# Tuning an antibody Fv against a SnoaL-like domain-containing protein

The most distinctive residue of this site was a proline, next to last in the target, a SnoaL-like domain-containing protein. The starting antibody's light chain gathered around it, while the heavy chain covered the preceding helix and a neighboring loop and helix. Every structure and binding outcome here was computed, and nothing was measured.

Target sequence: MTMTGLDAWYGYMKSHDLGALRELLHPDAVFESPVVHTPQRGRDITFKYLASAEKVLGGPGFKYVGEWRNATGAVLEFENEIDGIKLNGVDIITFDDSGLITHFKVMVRPLKAINLLHRLMGEQLAAMSKPS

Starting Fv: VH: QVQLVQSGAEVKKPGSSVKVSCKASGGDFSNYFIHWVRQAPGQGLEWMGIILIAFGATYYNQRFKGRVTITADESTSTAYMELSSLRSEDTAVYYCARASLASPHPNVLDVWGQGTLVTVSS VL: DIVMTQTPLSLSVTPGQPASISCRSSQSLVDSNGKIWLHWYLQKPGQSPQLLIYEGSNRFSGVPDRFSGSGSGTDFTLKISRVEAEDVGVYYCMQGLTKPNTFGQGTKLEIK

Here is the predicted structure of the unmutated complex.
Amino acid sequence: MTMTGLDAWYGYMKSHDLGALRELLHPDAVFESPVVHTPQRGRDITFKYLASAEKVLGGPGFKYVGEWRNATGAVLEFENEIDGIKLNGVDIITFDDSGLITHFKVMVRPLKAINLLHRLMGEQLAAMSKPS
Amino acid sequence: QVQLVQSGAEVKKPGSSVKVSCKASGGDFSNYFIHWVRQAPGQGLEWMGIILIAFGATYYNQRFKGRVTITADESTSTAYMELSSLRSEDTAVYYCARASLASPHPNVLDVWGQGTLVTVSS
Amino acid sequence: DIVMTQTPLSLSVTPGQPASISCRSSQSLVDSNGKIWLHWYLQKPGQSPQLLIYEGSNRFSGVPDRFSGSGSGTDFTLKISRVEAEDVGVYYCMQGLTKPNTFGQGTKLEIK
């Protein structure tokens, strides 16, 4: 199940297909942002966060640089550079037996990168009440 | 069911400030956009500003930006609007209204507070 | 700022007759994905505004089917097929596309 769900996640990361992203999420998926404490419960809000993260982080500078997995999930280490600020983080992903994502947690370093992501993610999510 | 309950009516003198509260219940407050809209007696609706609660991200109508401050306290599920340097033309009913990121239509004001009358008189 | 212009500003209607309210914006309210950022609110006497129609044409939950919204671009219309006594109040269009959000001036609906 971890291999099936993880393969599907990498497929989304290659295609950037938001329809595929939505189909990866369990109806009760939970998202934990690196910049907001409160967990976001449900497929729709998880999708909005991940779709916004795609727009913020999904440029040509993004790359996965490490992978650790077990029977129920994976930790994927990534690097990026945005607006001249280098960032490093991890996606901690849990899958159910059918390979759907039930939990997605992101952690990021350093502090300058966290502050940058806080601003950019806030702007991107706020744009859901207006396009830019 | 989601509700927004506002603080009671206030009478203020010119030059003072007022802070109106908007307490949310029945939903996930951190996912809200809280808008502030006012209505002077016999007049239409005037949009004052917005906050995205989880991020503290605000935008103010330029007409009010120097005098309006919108804040929130997630621990009490309460948003606030403070209007400073009050003038008689600030006499109005002040409404809070929400949209939600969890909604399929996060740009829609589907719940409104009952309104707070602020009277500015000398 | 996007200017929202409603016509008429006042409307007197015999019960059972149709009503139509126009809203014009100074620029298109349709985004690049085709989403319409025009909403209609009703403020009944002594009450807070309430959502009536969202995104151009969608009735909010609990809104009677005699209410319909139409239009795109800069021209939008709210129609009531048969006006009832409970429809009395002030109707506002609102754009959510740009900040500041802006309302039309309102259309007061009264019963003859």

Numbering is sequential along each chain. Antibody residues are marked heavy or light, and the parent sequence means the best design at that point.

## Candidate 1: light D31L/K35F/K99W

Light D31 lay against target P131, and light K35 had no consistent partner. Light K99 hydrogen-bonded to target S129 and rested on target K130. The predicted effect of changing all three was a far looser hold on the target.

No reliable pose emerged. Replacing three charged residues with hydrophobic ones may have suited the largely polar tail poorly, but no single substitution could be blamed. The parent sequence stayed.

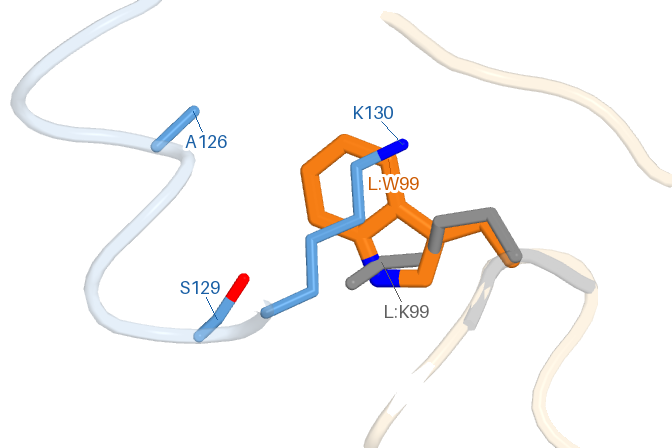
Light K99W laid onto the earlier pose near target A126, S129 and K130, with the old side chain gray, the new one orange and target residues blue. Each close-up shows one of several predicted models, with close polar atoms joined by dashes; the discussion ignores those that don't recur across predictions.

## Candidate 2: heavy S30G/S103E and light L97W

Heavy S30 grazed target T38 and Q40, heavy S103 made a backbone hydrogen bond to target K48, and light L97 sat against target P131. In the prediction, these substitutions greatly stabilized the complex, and the candidate became the parent sequence.

Light W97 stayed on the proline, heavy E103 kept the backbone bond, and heavy G30 had no regular contact. Heavy N31 gained a hydrogen bond to target Y49, while heavy F55 and L101 left target V35 and I45, respectively. Tryptophan offers proline a broad aromatic face, and glutamate complements a nearby lysine. Either could have helped, but neither was tested alone.

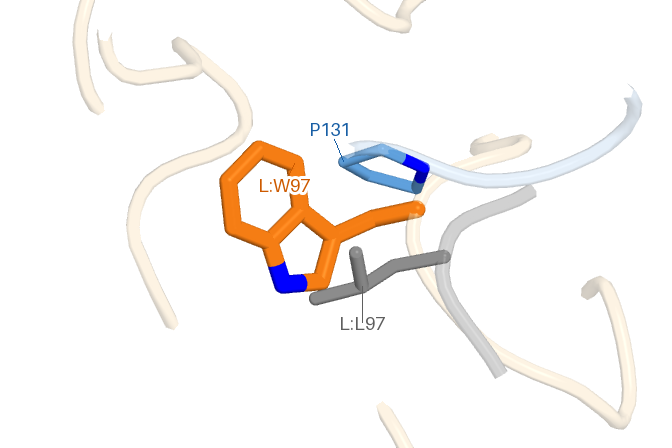
Light L97W beside target P131.

## Candidate 3: heavy F33V/F55Y/A102G

Heavy F33 covered target A126 and S129, and heavy A102 brushed target I45. Heavy F55 nestled among target V36, Y49, H118, M121, G122 and L125. What this set did, basically, was reduce predicted binding, so it was dropped.

The antibody shifted, and heavy V33 made no lasting contact. New hydrogen bonds included heavy Y55 to target Y49 and a backbone bond between heavy G102 and target Q40, but heavy L101 lost target K48 and L125. The added polar contacts apparently did not repay the losses.

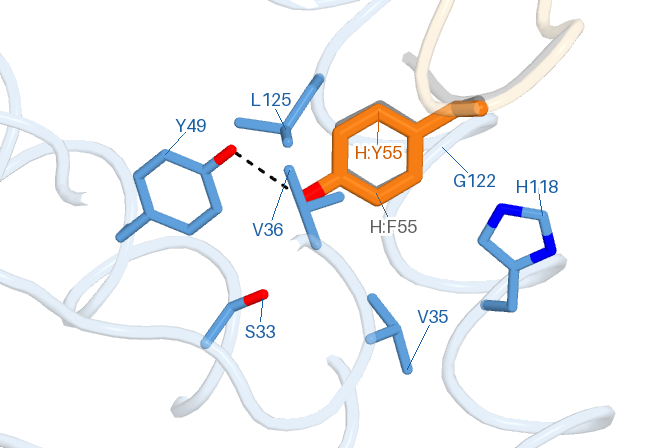
Heavy F55Y among target V35, V36, Y49, H118, G122 and L125.

## Candidate 4: light W37Y

Light W37, a framework residue, spanned target S129, K130 and P131. The W37Y form was predicted to grip the target less tightly and was not kept.

Tyrosine reached only target K130, and light K99 lost its hydrogen bond to the target S129 backbone. Despite some added packing elsewhere, the smaller ring probably covered too little of the tail.

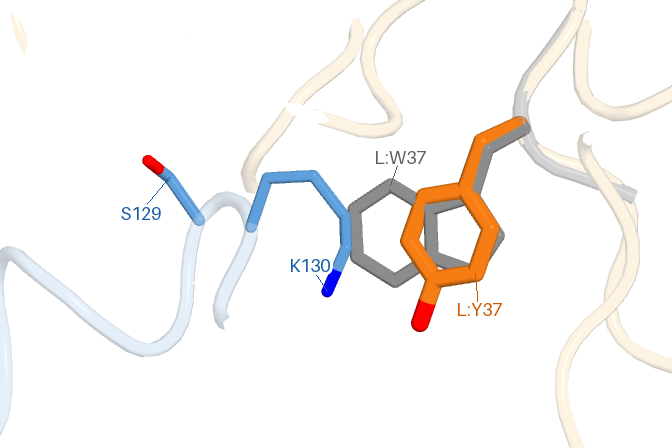
Light W37Y near target S129 and K130, with the old binder laid onto the new pose.

## Candidate 5: heavy F33V/I50L/P106S

Heavy F33 rested on target A126 and S129. Heavy I50 only skimmed target S129, as heavy P106 did target K48 and M128. The substitutions yielded a binder expected to grip about as firmly as the parent sequence, which stayed.

The pose moved, heavy V33 fell out of contact, and heavy N31 lost its hydrogen bonds to target Q40 and Y49. However, heavy L50 reached target A126, and heavy S106 hydrogen-bonded to target K48. These gains may have offset the missing ring.

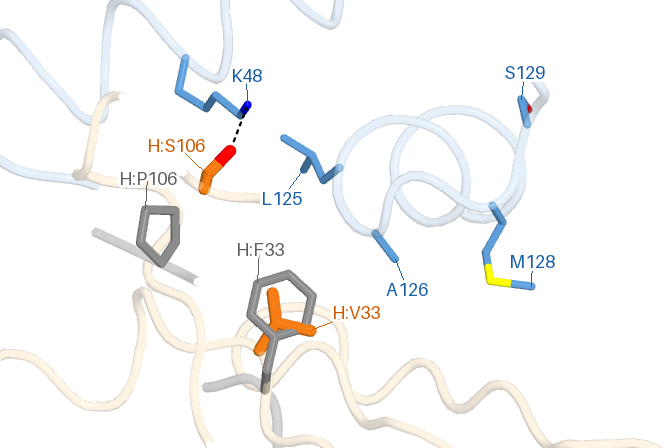
Heavy F33V/P106S with target K48, L125, A126, M128 and S129.

## Candidate 6: heavy A54M/F55I and light W37D

Heavy A54 touched target V36 and made a backbone hydrogen bond to target H118. Heavy F55 occupied the patch around target Y49, M121 and L125, and light W37 lay along target S129 to P131. By the prediction, this combination was likely a major setback, and it was discarded.

The antibody could not be placed with confidence. Losing two broadly contacting aromatic rings was a plausible cause, though crowding by methionine could also have contributed.

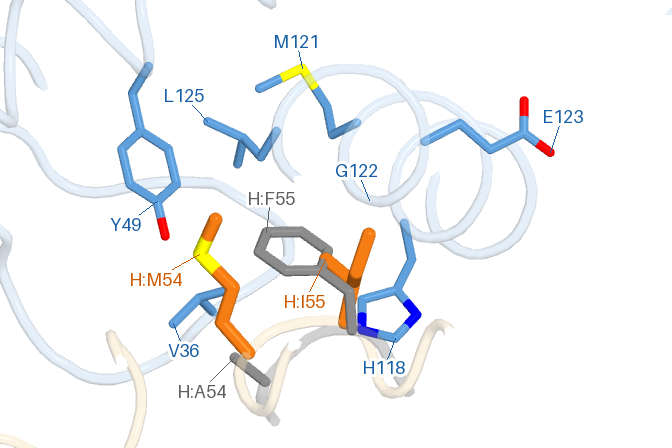
Heavy A54M/F55I laid onto the earlier pose near target V36, Y49, H118, M121 and L125.

## Candidate 7: heavy S100D

Heavy S100, in CDR-H3, had no persistent contact with the target. The computed effect of changing it to aspartate was a tighter hold, and this became the parent sequence.

Heavy D100 had no steady partner either. Heavy F55 regained target V35 and heavy L101 regained target I45, while heavy N31 lost its bond to target Y49. An effect on loop shape or charge was possible, but the contacts did not settle the reason.

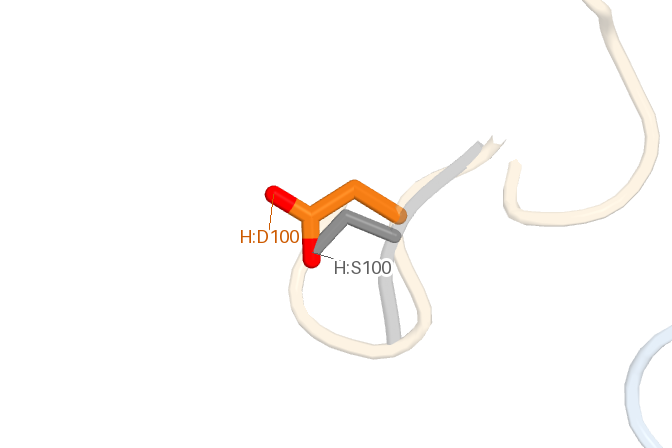
Heavy S100D, with no target residue close enough to draw.

## Candidate 8: light W37Y

In the updated parent sequence, light W37 still stretched across target S129, K130 and P131. Tyrosine here destabilized the modelled complex, so tryptophan stayed.

Light Y37 held only target P131. Heavy N107 picked up target S129, and heavy L101 lost target M128. The single ring again seemed too small to span the tail.

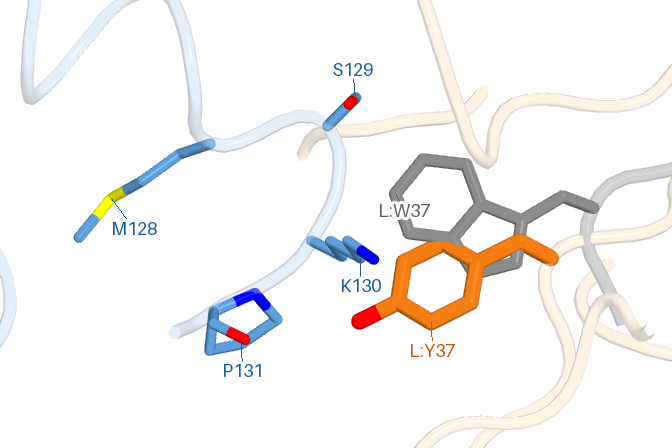
Light W37Y beside target M128, S129, K130 and P131.

## Candidate 9: heavy F55R/L101R

Heavy F55 bridged target V35, V36 and Y49 and the helix from target H118 to L125. Heavy L101 leaned on target I45, L125 and M128, with a backbone hydrogen bond to target K48. What the two arginines did, basically, was cut predicted binding sharply, and neither was kept.

There was no dependable pose to inspect. Both positions had faced mostly nonpolar surface, where burying a charge was probably costly.

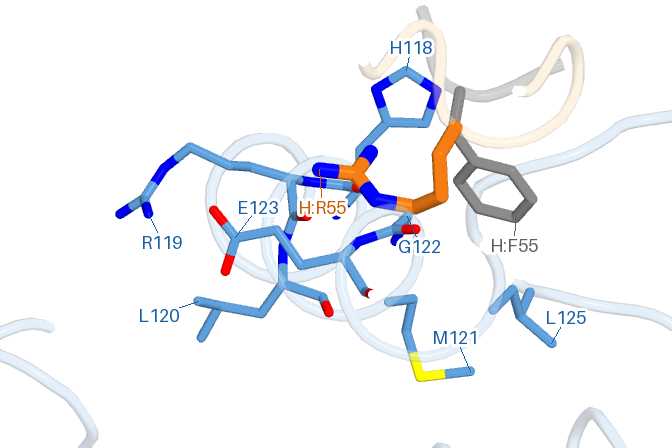
Heavy F55R laid onto the earlier pose near target H118, R119, M121, G122 and L125.

## Candidate 10: heavy I53V/A57V

In CDR-H2, heavy I53 had no stable target contact, and heavy A57 just reached target G122 and A126. The I53V/A57V form was predicted to grip more tightly and became the parent sequence.

Heavy V57 now sat against both of those residues, while heavy V53 remained out of contact. Glycine and alanine leave room on a helix face, and valine plausibly filled it, although the two substitutions were not separated.

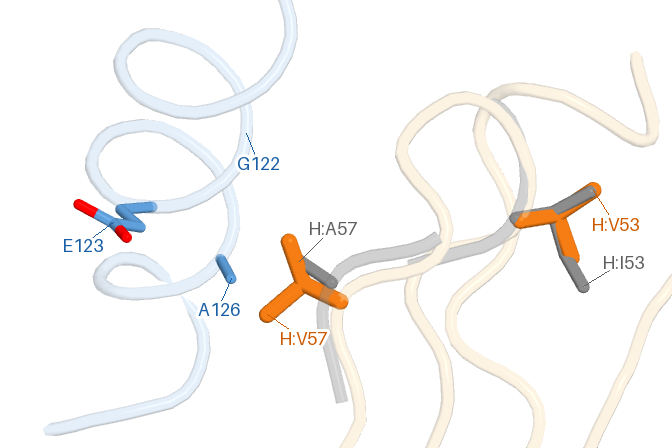
Heavy I53V/A57V with target G122, E123 and A126.

## Candidate 11: heavy D28H and light G96M

Heavy D28 lightly touched target T38 and Q40, as light G96 did target S129 and P131. The pair yielded a binder expected to grip less firmly than the parent sequence, and it was set aside.

Heavy H28 grazed only target T38, and light M96 kept the same faint contacts as glycine. Such small differences did not explain the decline.

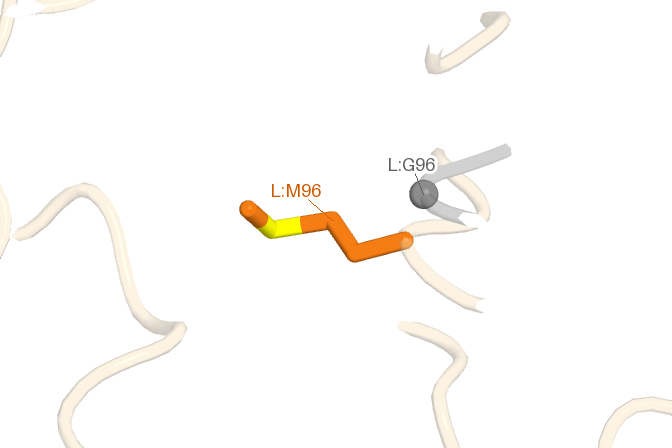
Light G96M, with no target residue near enough to show.

## Candidate 12: light W37Y

With the CDR-H2 valines in place, light W37 still covered target S129, K130 and P131. For predicted binding, W37Y was likely a setback, and the parent sequence stayed.

Tyrosine retained only target K130. Heavy V57 gained target E123, but light W97 lost target P131, and heavy L101 and A102 lost target M128 and I45, respectively. Across three backgrounds, the consistent reading was that this position benefited from tryptophan's larger surface.

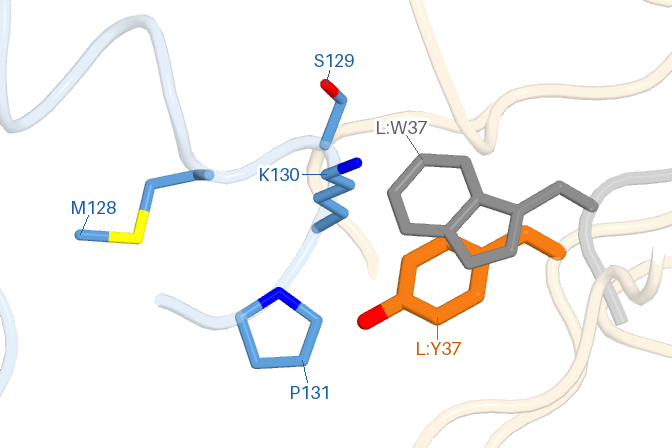
Light W37Y with target M128, S129, K130 and P131.

## Candidate 13: light G96A

Light G96, in CDR-L3, made glancing contact with target S129 and P131. With alanine there, the predicted hold was neither appreciably tighter nor looser, and glycine stayed.

Light A96 brushed the same residues plus target K130. A methyl group apparently fitted without adding useful packing.

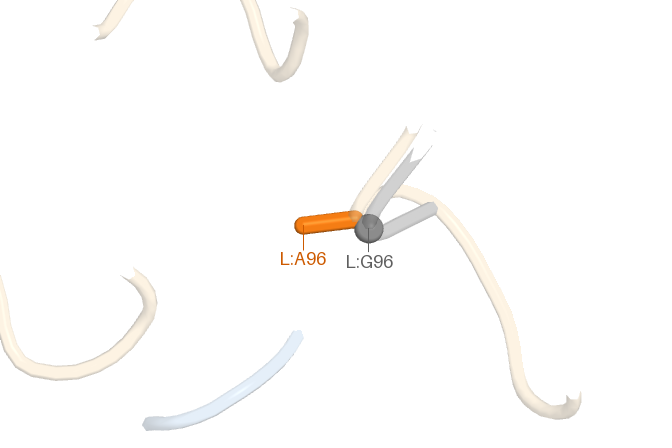
Light G96A, with no target residue within drawing distance.

## Candidate 14: heavy F33P and light D31N

Heavy F33 lay on target A126 and S129, while light D31 by now only skimmed target P131 and S132. The pair strongly destabilized the modelled complex and was rejected.

No trustworthy pose resulted. Proline removed the aromatic ring and may have distorted CDR-H1, but a contribution from light D31N could not be excluded.

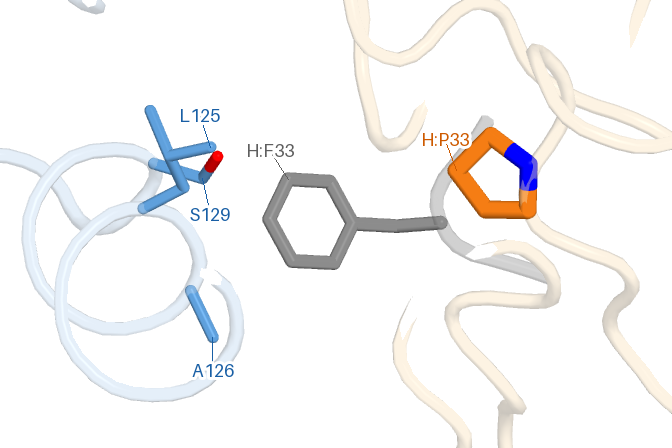
Heavy F33P near target L125, A126 and S129.

## Candidate 15: heavy F33N

Here heavy F33, still against target A126 and S129, was changed alone. What F33N did, basically, was reduce predicted binding drastically, so phenylalanine stayed.

The binding pose became uncertain. A small polar amide probably could not replace the ring's packing on the helix. Losing that ring had been tolerated only in candidate 5, where other substitutions brought new contacts.

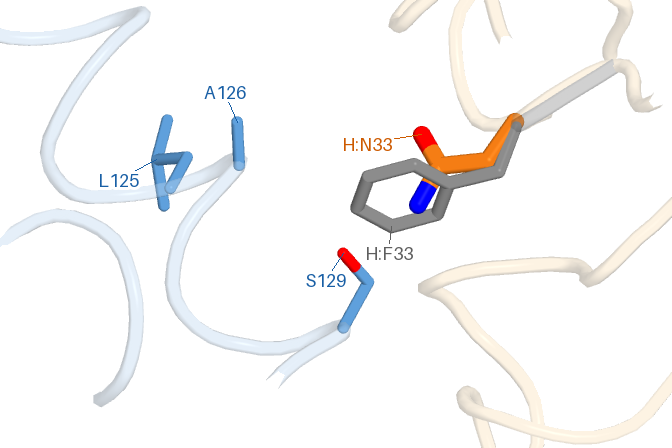
Heavy F33N laid onto the earlier pose beside target L125, A126 and S129.

## The final design and what the target favored

Candidate 10 was the best overall, with predicted binding far better than the start. It carried heavy S30G/I53V/A57V/S100D/S103E and light L97W.

Final Fv: VH: QVQLVQSGAEVKKPGSSVKVSCKASGGDFGNYFIHWVRQAPGQGLEWMGIILVAFGVTYYNQRFKGRVTITADESTSTAYMELSSLRSEDTAVYYCARADLAEPHPNVLDVWGQGTLVTVSS VL: DIVMTQTPLSLSVTPGQPASISCRSSQSLVDSNGKIWLHWYLQKPGQSPQLLIYEGSNRFSGVPDRFSGSGSGTDFTLKISRVEAEDVGVYYCMQGWTKPNTFGQGTKLEIK

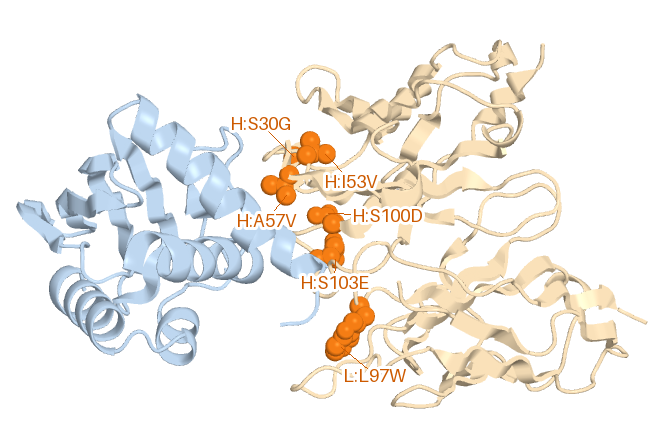
The whole final complex, with the target pale blue, the binder pale orange and side chains that differ from the start as orange spheres.

Against the target's helices, the predictions favored a hydrophobic heavy-chain surface. Heavy F55 sat among target V36, Y49, M121 and L125, heavy F33 covered target A126 and S129, and heavy L101 met target I45, L125 and M128. Smaller nonpolar residues, heavy L52, A54 and V57, filled in around them.

At the tail, they favored broad aromatics, with light W37 across target S129 to P131 and, less certainly, light W97 on the proline. Hydrogen bonds linked heavy N31 to target Q40, the CDR-H3 backbone to target K48, and light K99 to the target S129 backbone. Aspartate was preferred to serine at heavy 100, while glutamate at heavy 103 was supported only as part of a group.

The predictions argued most directly against tyrosine at light 37 and asparagine at heavy 33. Grouped substitutions also suggested avoiding charges at heavy 55 and 101, proline at heavy 33, and wholesale hydrophobic replacement of the charged light-chain residues at 31, 35 and 99.